Engineer: The target is a VOC domain-containing protein, with this sequence: MPNPFHLAVQVRDIEEARGFYGKLLGCAEGRSSDSWVDFDLYGHQFVCHLNPDLGSASDNLHRNAVDGHGVPVPHFGVVLDMPAWEALVDRLTRAGVRFEIEPYIRFRGEPGEQATMFFLDPSGNALEFKAFRDIEGQLFAT

The starting design is this minibinder: DLRDYGRNALYVNDPDFIVYIYRNEELTYKERKALQKAGRKVGRKLLKENPEGDVIGELTFRGKTYKIRVEREQ

Backbone model:
């Protein structure tokens, strides 16, 4: 098992982060205080630090063009297998999440099949969840 | 489609449920906390009145009406 990644971001409200990451995304909560909370993000340590001065989740993100899409930078997330990715898409869609880049699959039905989606948390942090048909063979392919 | 209410949905966490408050306006921290408090109260009432499943409803707060969704933890 690889060593887990550690990432911290700012959020505008701790209880809102619990709702988004804990309930909507299904990340188990770890330790917390009044000003931070951590989550098990698919096996990685993900920490939300309160910054109540964060404004709206409006479009203040820098974007680069990738495959004909404007990709928010910075962004973070996890590479999932296809079933887990599809389940997450279903949860987010039922909750009415507006995607920055709508979930889509490239090379469907082919060995190079892959999927991605981009969305924001309530504080404007950008998330990307990717999937491959064969993660082991595709993740670092050249 | 709930996505018509924009990306600024407000998430209200409770031990037993979550409320999604769909809105298109920017709020200050204090305004968000006040709206979340109202949403939790209405959300709890809606779940009590609907003993099974999730609920789509509305919240009126300071002269504005918000579409909400309430989901049980379990």
């Amino acid at each position: 098992m690889p060593n887990p990644f550690h990432l911290a971001v700012q959020v505008r409200d701790i209880e809102e982060a619990r709702g988004f990451y804990g309930k909507l995304l299904g990340c188990a909560e770890g330790r917390s205080s009044d000003s931070w909370v951590d989550f098990d993000l698919y096996g990685h340590q993900f920490v939300c630090h309160l910054n109540p001065d964060l404004g709206s989740a409006s479009d203040n993100l820098h974007r680069n063009a990738v495959d004909g899409h404007g990709v928010p930078v910075p962004h973070f997330g996890v590479v999932l297998d296809m079933p887990a990715w599809e389940a997450l898409v279903d949860r987010l869609t039922r909750a009415g999440v507006r995607f920055e880049i709508e979930p889509y699959i490239r090379f469907r039905g082919e060995p190079g099949e892959q999927a991605t989606m981009f969305f924001l948390d309530p504080s404007g942090n950008a998330l990307e969840f990717k999937a491959f048909r064969d993660i082991e063979g595709q993740l670092f392919a050249t | 489609d709930l996505r018509d209410y924009g990306r600024n949905a407000l998430y209200v966490n409770d031990p037993d449920f979550i409320v999604y408050i769909y809105r298109n306006e920017e709020l200050t921290y204090k305004e968000r906390k006040a709206l979340q408090k109202a949403g939790r109260k209405v959300g709890r009432k809606l779940l009590k009145e609907n003993p099974e499943g999730d609920v789509i409803g509305e919240l009126t707060f300071r002269g504005k009406t918000y579409k909400i969704r309430v989901e049980r933890e379990q």

Analyst: Every structure and binding outcome here is a computed prediction, and none is measured.

Engineer: R7, on the binder's first strand, lies against target R98 and forms a salt bridge with E100. Is R7→E predicted to strengthen or weaken binding?

Analyst: Neither; predicted binding stays about the same. Glutamate gives up the salt bridge but still rests on R98, which suggests the charge pair contributes little. The starting design remains the reference.

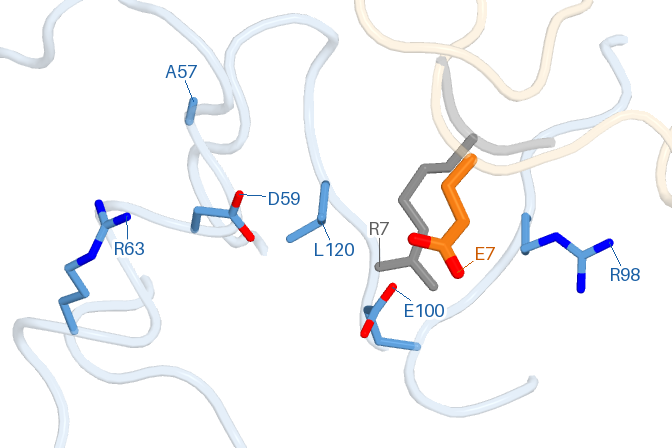
R7→E, with the old side chain gray, the new one orange, and target residues, including R98 and E100, blue. Here and below, any dashes link polar atoms that lie close in one sampled model; some don't hold up in repeat predictions, and the text doesn't count them.

Engineer: Binder D14, on the same strand, makes a backbone hydrogen bond to target K23. Is binding preserved with D14→Y?

Analyst: No, predicted binding is reduced, so aspartate stays. The variant has no reliable modelled placement, and a backbone bond alone doesn't explain why this side chain matters.

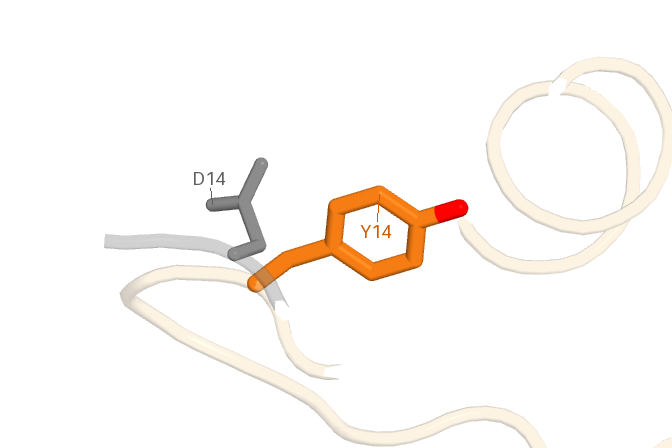
D14→Y, with no target residue near enough to be drawn.

Engineer: R32, in the binder's first helix, leans on target R12, putting two positive charges close together. Does R32→Y lose affinity?

Analyst: Yes, it is predicted to, and R32 is kept. How the variant would sit is uncertain. Arginine's packing may be worth more than the repulsion costs.

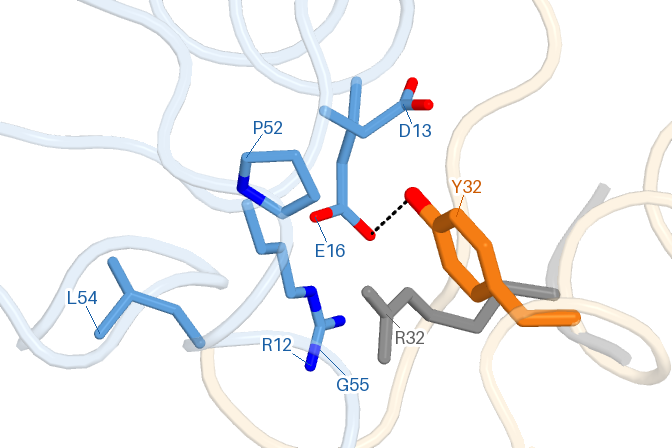
R32→Y, with target residues including R12, D13 and L54.

Engineer: On the binder's first strand, Y11 makes a backbone hydrogen bond to target E16 and nestles against E16, F20, L24 and P122. How does Y11→R change affinity?

Analyst: It probably lowers it, and the reference is unchanged. No dependable arrangement is predicted, but a flexible, charged side chain plausibly suits this largely nonpolar patch less well than an aromatic ring.

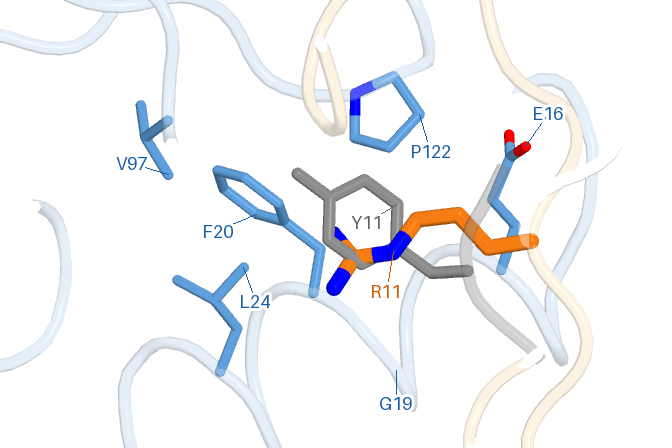
Y11→R, with target residues including E16, F20, L24 and P122.

Engineer: Q36, in the binder's first helix, only grazes target D13 and E16. Is it fair to say Q36→L outperforms the reference?

Analyst: No, it is predicted to underperform, so glutamine stays. The new contacts are uncertain, though leucine cannot hydrogen-bond through its side chain and may be a poor neighbour for two acidic residues.

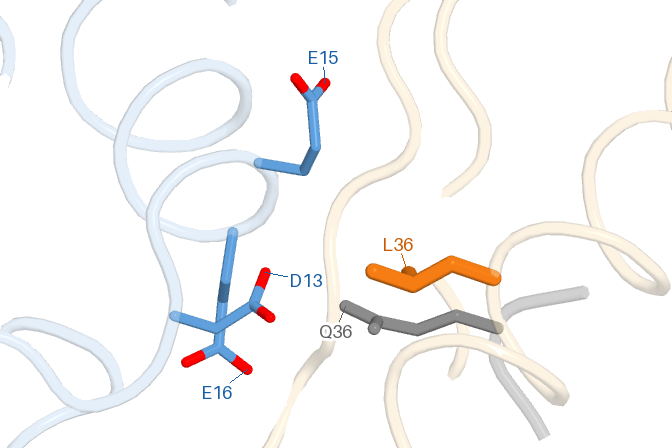
Q36→L, with target D13, E15 and E16.

Engineer: F17, on the binder's second strand, just brushes target K23. Is F17→E expected to strengthen or weaken binding?

Analyst: Neither; computed binding is about level, and F17 is retained. Glutamate could in principle pair with lysine, but the variant's placement is too uncertain to show that.

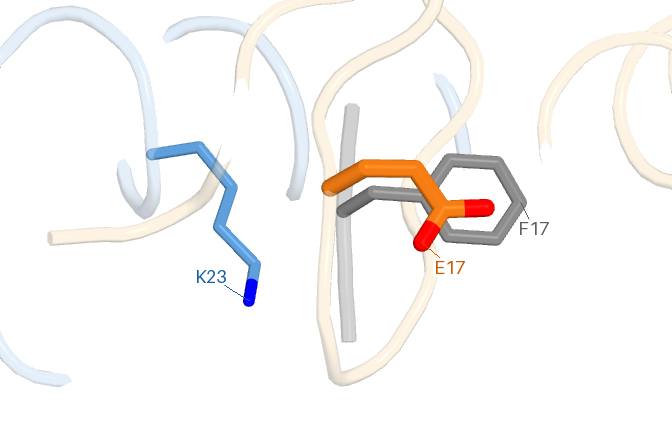
F17→E, with target K23.

Engineer: N8, on the binder's first strand, has only marginal contact with target A57. Is binding preserved with N8→Y?

Analyst: Preserved and greatly improved, by prediction, so this variant becomes the reference. Yet Y8 makes no consistent target contact, and the packing of binder R7 on target R98 and binder Y29 on target P52 drops away. The contacts don't explain the gain.

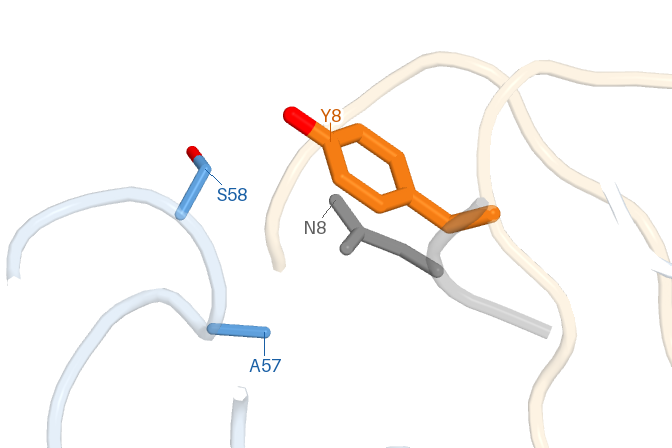
N8→Y, with target A57 and S58.

Engineer: Further along that strand, binder L10 lightly touches target R12 and E16. Does L10→R lose affinity?

Analyst: Yes, the predicted loss is large, and leucine stays. There is no trustworthy model of the bound variant. A long, charged side chain may disturb how this strand lies against the target.

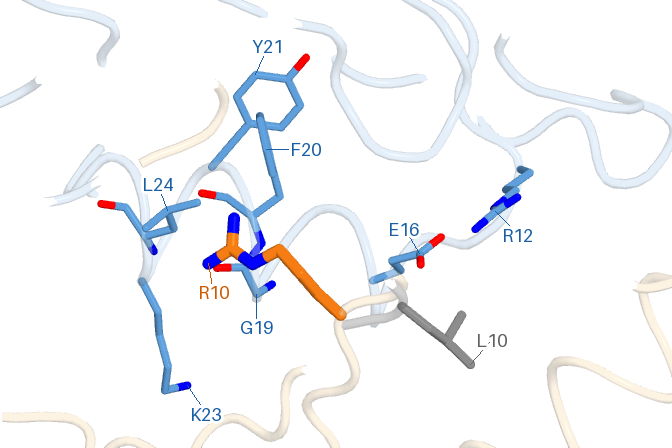
L10→R laid onto the reference's pose, with target residues including R12 and E16.

Engineer: L2, in a loop near the binder's N-terminus, rests on target G96. How does L2→I change affinity?

Analyst: It probably leaves it unchanged. Isoleucine is modelled against the same glycine, and binder R7 gains a backbone hydrogen bond to target R98. Either nonpolar side chain seems adequate, and the reference keeps L2.

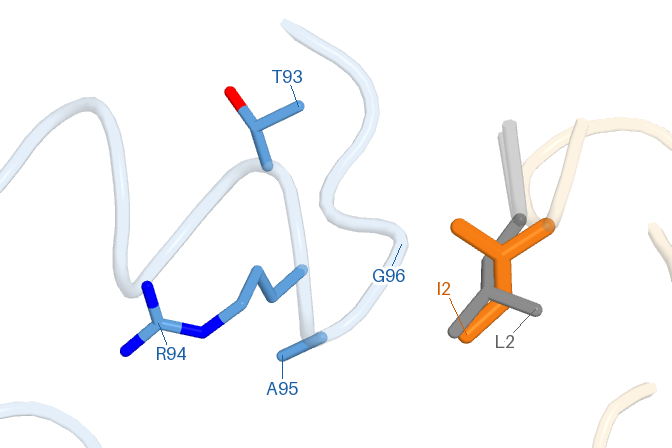
L2→I, with target T93, R94, A95 and G96.

Engineer: R23, on the binder's second strand, sits near the like charge of target R12. Does R23→Y outperform the reference?

Analyst: Yes, it is predicted to bind better, and Y23 joins Y8 in the reference. The new tyrosine hydrogen-bonds to target R12 and S56, so the likely benefit is trading repulsion for attraction. Binder Y8 also settles against target S56 and A57, and binder A9 gains a backbone hydrogen bond to R12.

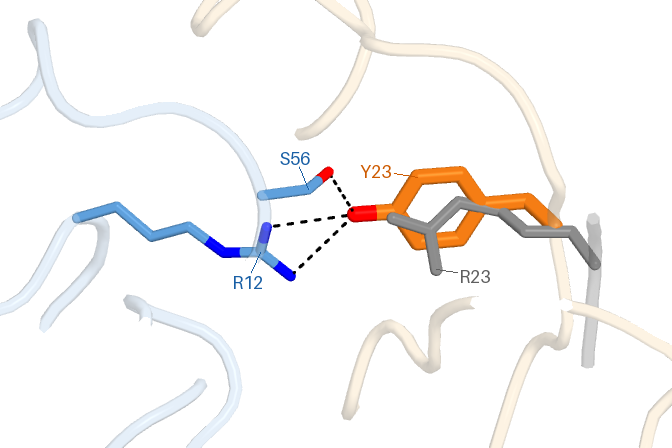
R23→Y, with target R12 and S56.

Engineer: Binder I18, also on the second strand, lies against G19 and K23 in a target helix. Is I18→L predicted to strengthen or weaken binding?

Analyst: It is predicted to strengthen it, and L18 is carried forward. Leucine touches the same residues, while binder Y20 now reaches target L24. Binder E71 forms a salt bridge with target R91, although binder R69 also comes near that positive charge. Leucine branches farther from the backbone, which may let the surfaces fit more closely.

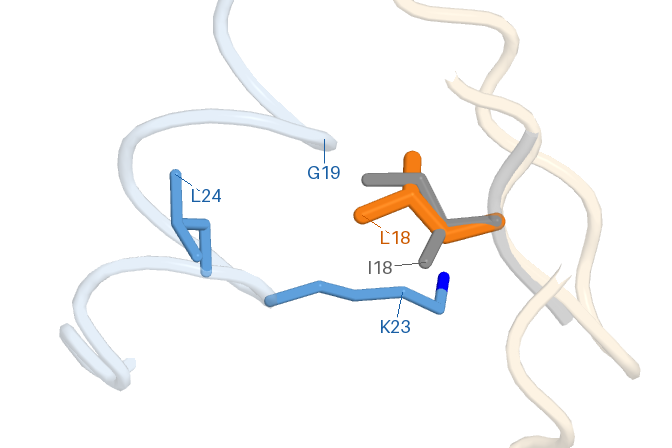
I18→L, with target G19, K23 and L24.

Engineer: Binder Y11 still covers target F20, L24 and P122, with its backbone bond to E16. Is binding preserved with Y11→E?

Analyst: No, predicted binding falls sharply, and tyrosine stays. The variant cannot be placed with confidence. Since both a positive and a negative replacement do worse, the ring's nonpolar packing is probably what counts.

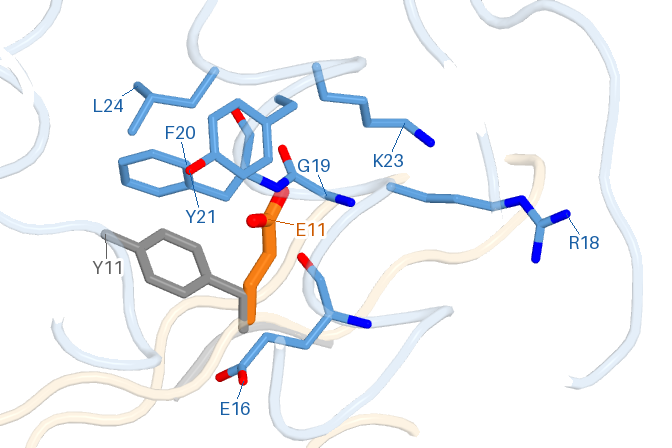
Y11→E laid onto the reference's pose, with target residues including E16, F20 and L24.

Engineer: N13, on the binder's first strand, hydrogen-bonds to target E15 and K23 and touches R18 and G19. Does N13→I lose affinity?

Analyst: Yes, a great deal in the prediction, so N13 is kept. Isoleucine lies against E15, R18 and G19 but makes neither hydrogen bond. Binder D14 loses its backbone bond to target K23, and binder E71 its salt bridge. Those losses apparently outweigh a backbone bond gained between binder R7 and target R98.

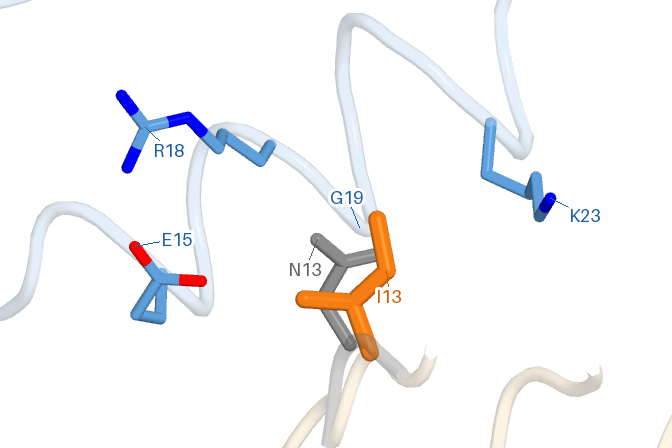
N13→I, with target E15, R18, G19 and K23.

Engineer: Back at binder L10, which skims target R12 and E16, how does L10→Y change affinity?

Analyst: It is expected to lower it, and the reference stands. Tyrosine hydrogen-bonds to target D13 and presses on D13 and E16, while binder R40 pairs with target E15. However, binder Y20 leaves target L24, and binder R32 loses a hydrogen bond to the backbone of target L54. Like arginine, tyrosine may be too large here, making local contacts at the expense of the wider fit.

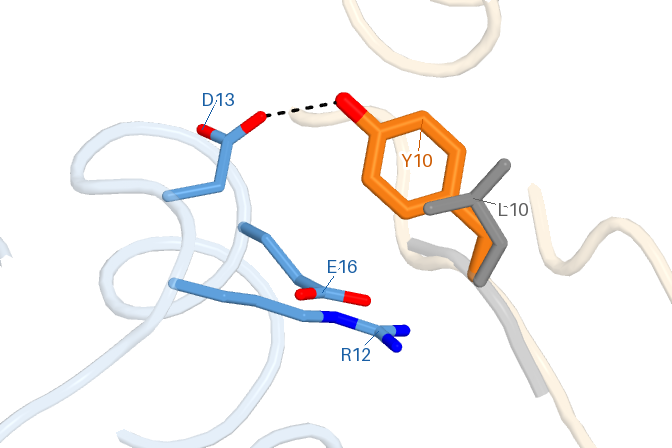
L10→Y, with target R12, D13 and E16.

Engineer: Take binder N13 again, with its hydrogen bonds to target E15 and K23. Is it fair to say N13→L outperforms the reference?

Analyst: No, it underperforms in the prediction and is set aside. Leucine contacts target R18, G19 and K23 without those bonds. Binder D14 again loses its bond to K23, and binder Y20 and R69 lose contacts with target L24 and R94, respectively. Both nonpolar replacements point to a need for asparagine's polar amide.

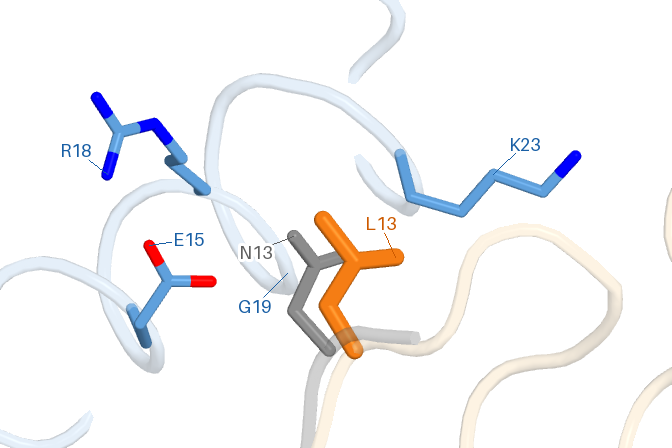
N13→L, with target E15, R18, G19 and K23.

Engineer: R69, on the binder's fourth strand, is near the positive charge of target R91 and hydrogen-bonds to the backbone of target R94. Is R69→E predicted to strengthen or weaken binding?

Analyst: It is predicted to weaken it greatly, so arginine stays. Glutamate scarcely reaches target R94 and A95, while binder L2 comes off target G96 and binder Y20 off target L24. Glutamate is shorter and cannot donate a hydrogen bond to a backbone carbonyl, which likely matters more than the relief of repulsion.

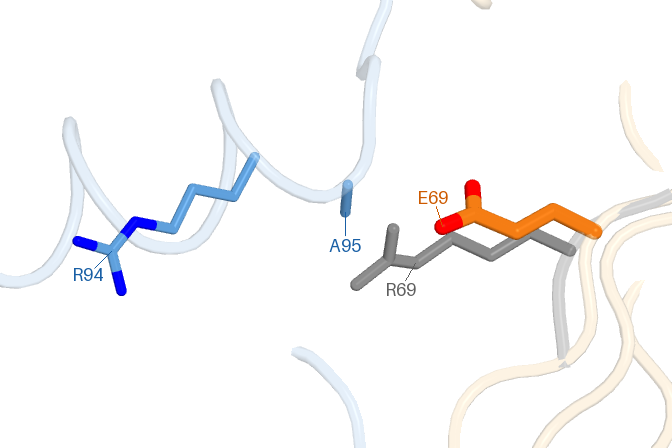
R69→E, with target R94 and A95.

Engineer: Y29, in the binder's first helix, rests on target P52 in the current reference. Is binding preserved with Y29→R?

Analyst: Yes, predicted binding is essentially preserved. Arginine also lies on P52, though binder A9 loses its backbone bond to target R12. This contact seems not to require a ring. With no gain, Y29 stays.

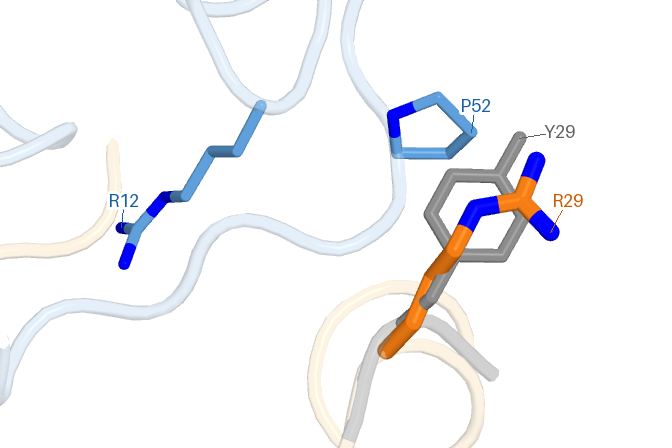
Y29→R, with target R12 and P52.

Engineer: Binder Y23, on the second strand, hydrogen-bonds to target R12 and S56 and sits against S56. Does Y23→W lose affinity?

Analyst: Yes, computed affinity drops steeply, and tyrosine is retained. Tryptophan only grazes R12, and hydrogen bonds from binder A9 to target R12 and binder R32 to target L54 disappear. An aromatic ring alone seems insufficient; tyrosine's size and hydroxyl probably allow a bridge that neither tryptophan nor arginine makes.

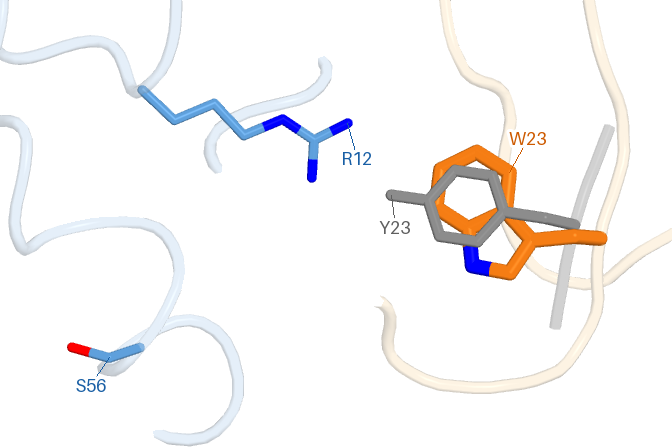
Y23→W, with target R12 and S56.

Engineer: Which design ranks best overall?

Analyst: The one carrying N8→Y, I18→L and R23→Y, which is predicted to bind far better than the start, with a confidently modelled interface. Its sequence is: DLRDYGRYALYVNDPDFLVYIYYNEELTYKERKALQKAGRKVGRKLLKENPEGDVIGELTFRGKTYKIRVEREQ

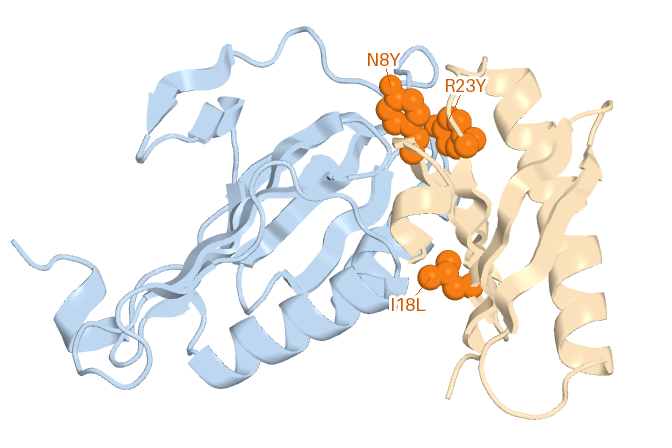
The final complex, with the target pale blue, the binder pale orange, and the side chains from N8→Y, I18→L and R23→Y as orange spheres.

Engineer: What does this target want from a binder?

Analyst: Along the target helix that carries E15 to L24, the predictions favor a mix of packing and polar bonds. That means tyrosine at binder position 11 over target F20, L24 and nearby P122, asparagine at 13 to bond with target E15 and K23, and leucine at 18 against target G19 and K23. Toward the target's loops, they favor tyrosine at 23 to link target R12 and S56. They also favor tyrosine at 8, which ends up against S56, although its large benefit is unexplained.

They disfavor charged side chains at binder position 11, aliphatic ones at 13, larger ones at 10 and tryptophan at 23, as well as D14→Y and Q36→L. Nearby like charges alone are a poor reason to replace an arginine: binder R32 and R69 both bond to the target's backbone in the final model, and the substitution tried at each lowers predicted binding. Binder positions 2, 7, 17 and 29 appear more tolerant, at least of the substitutions tried.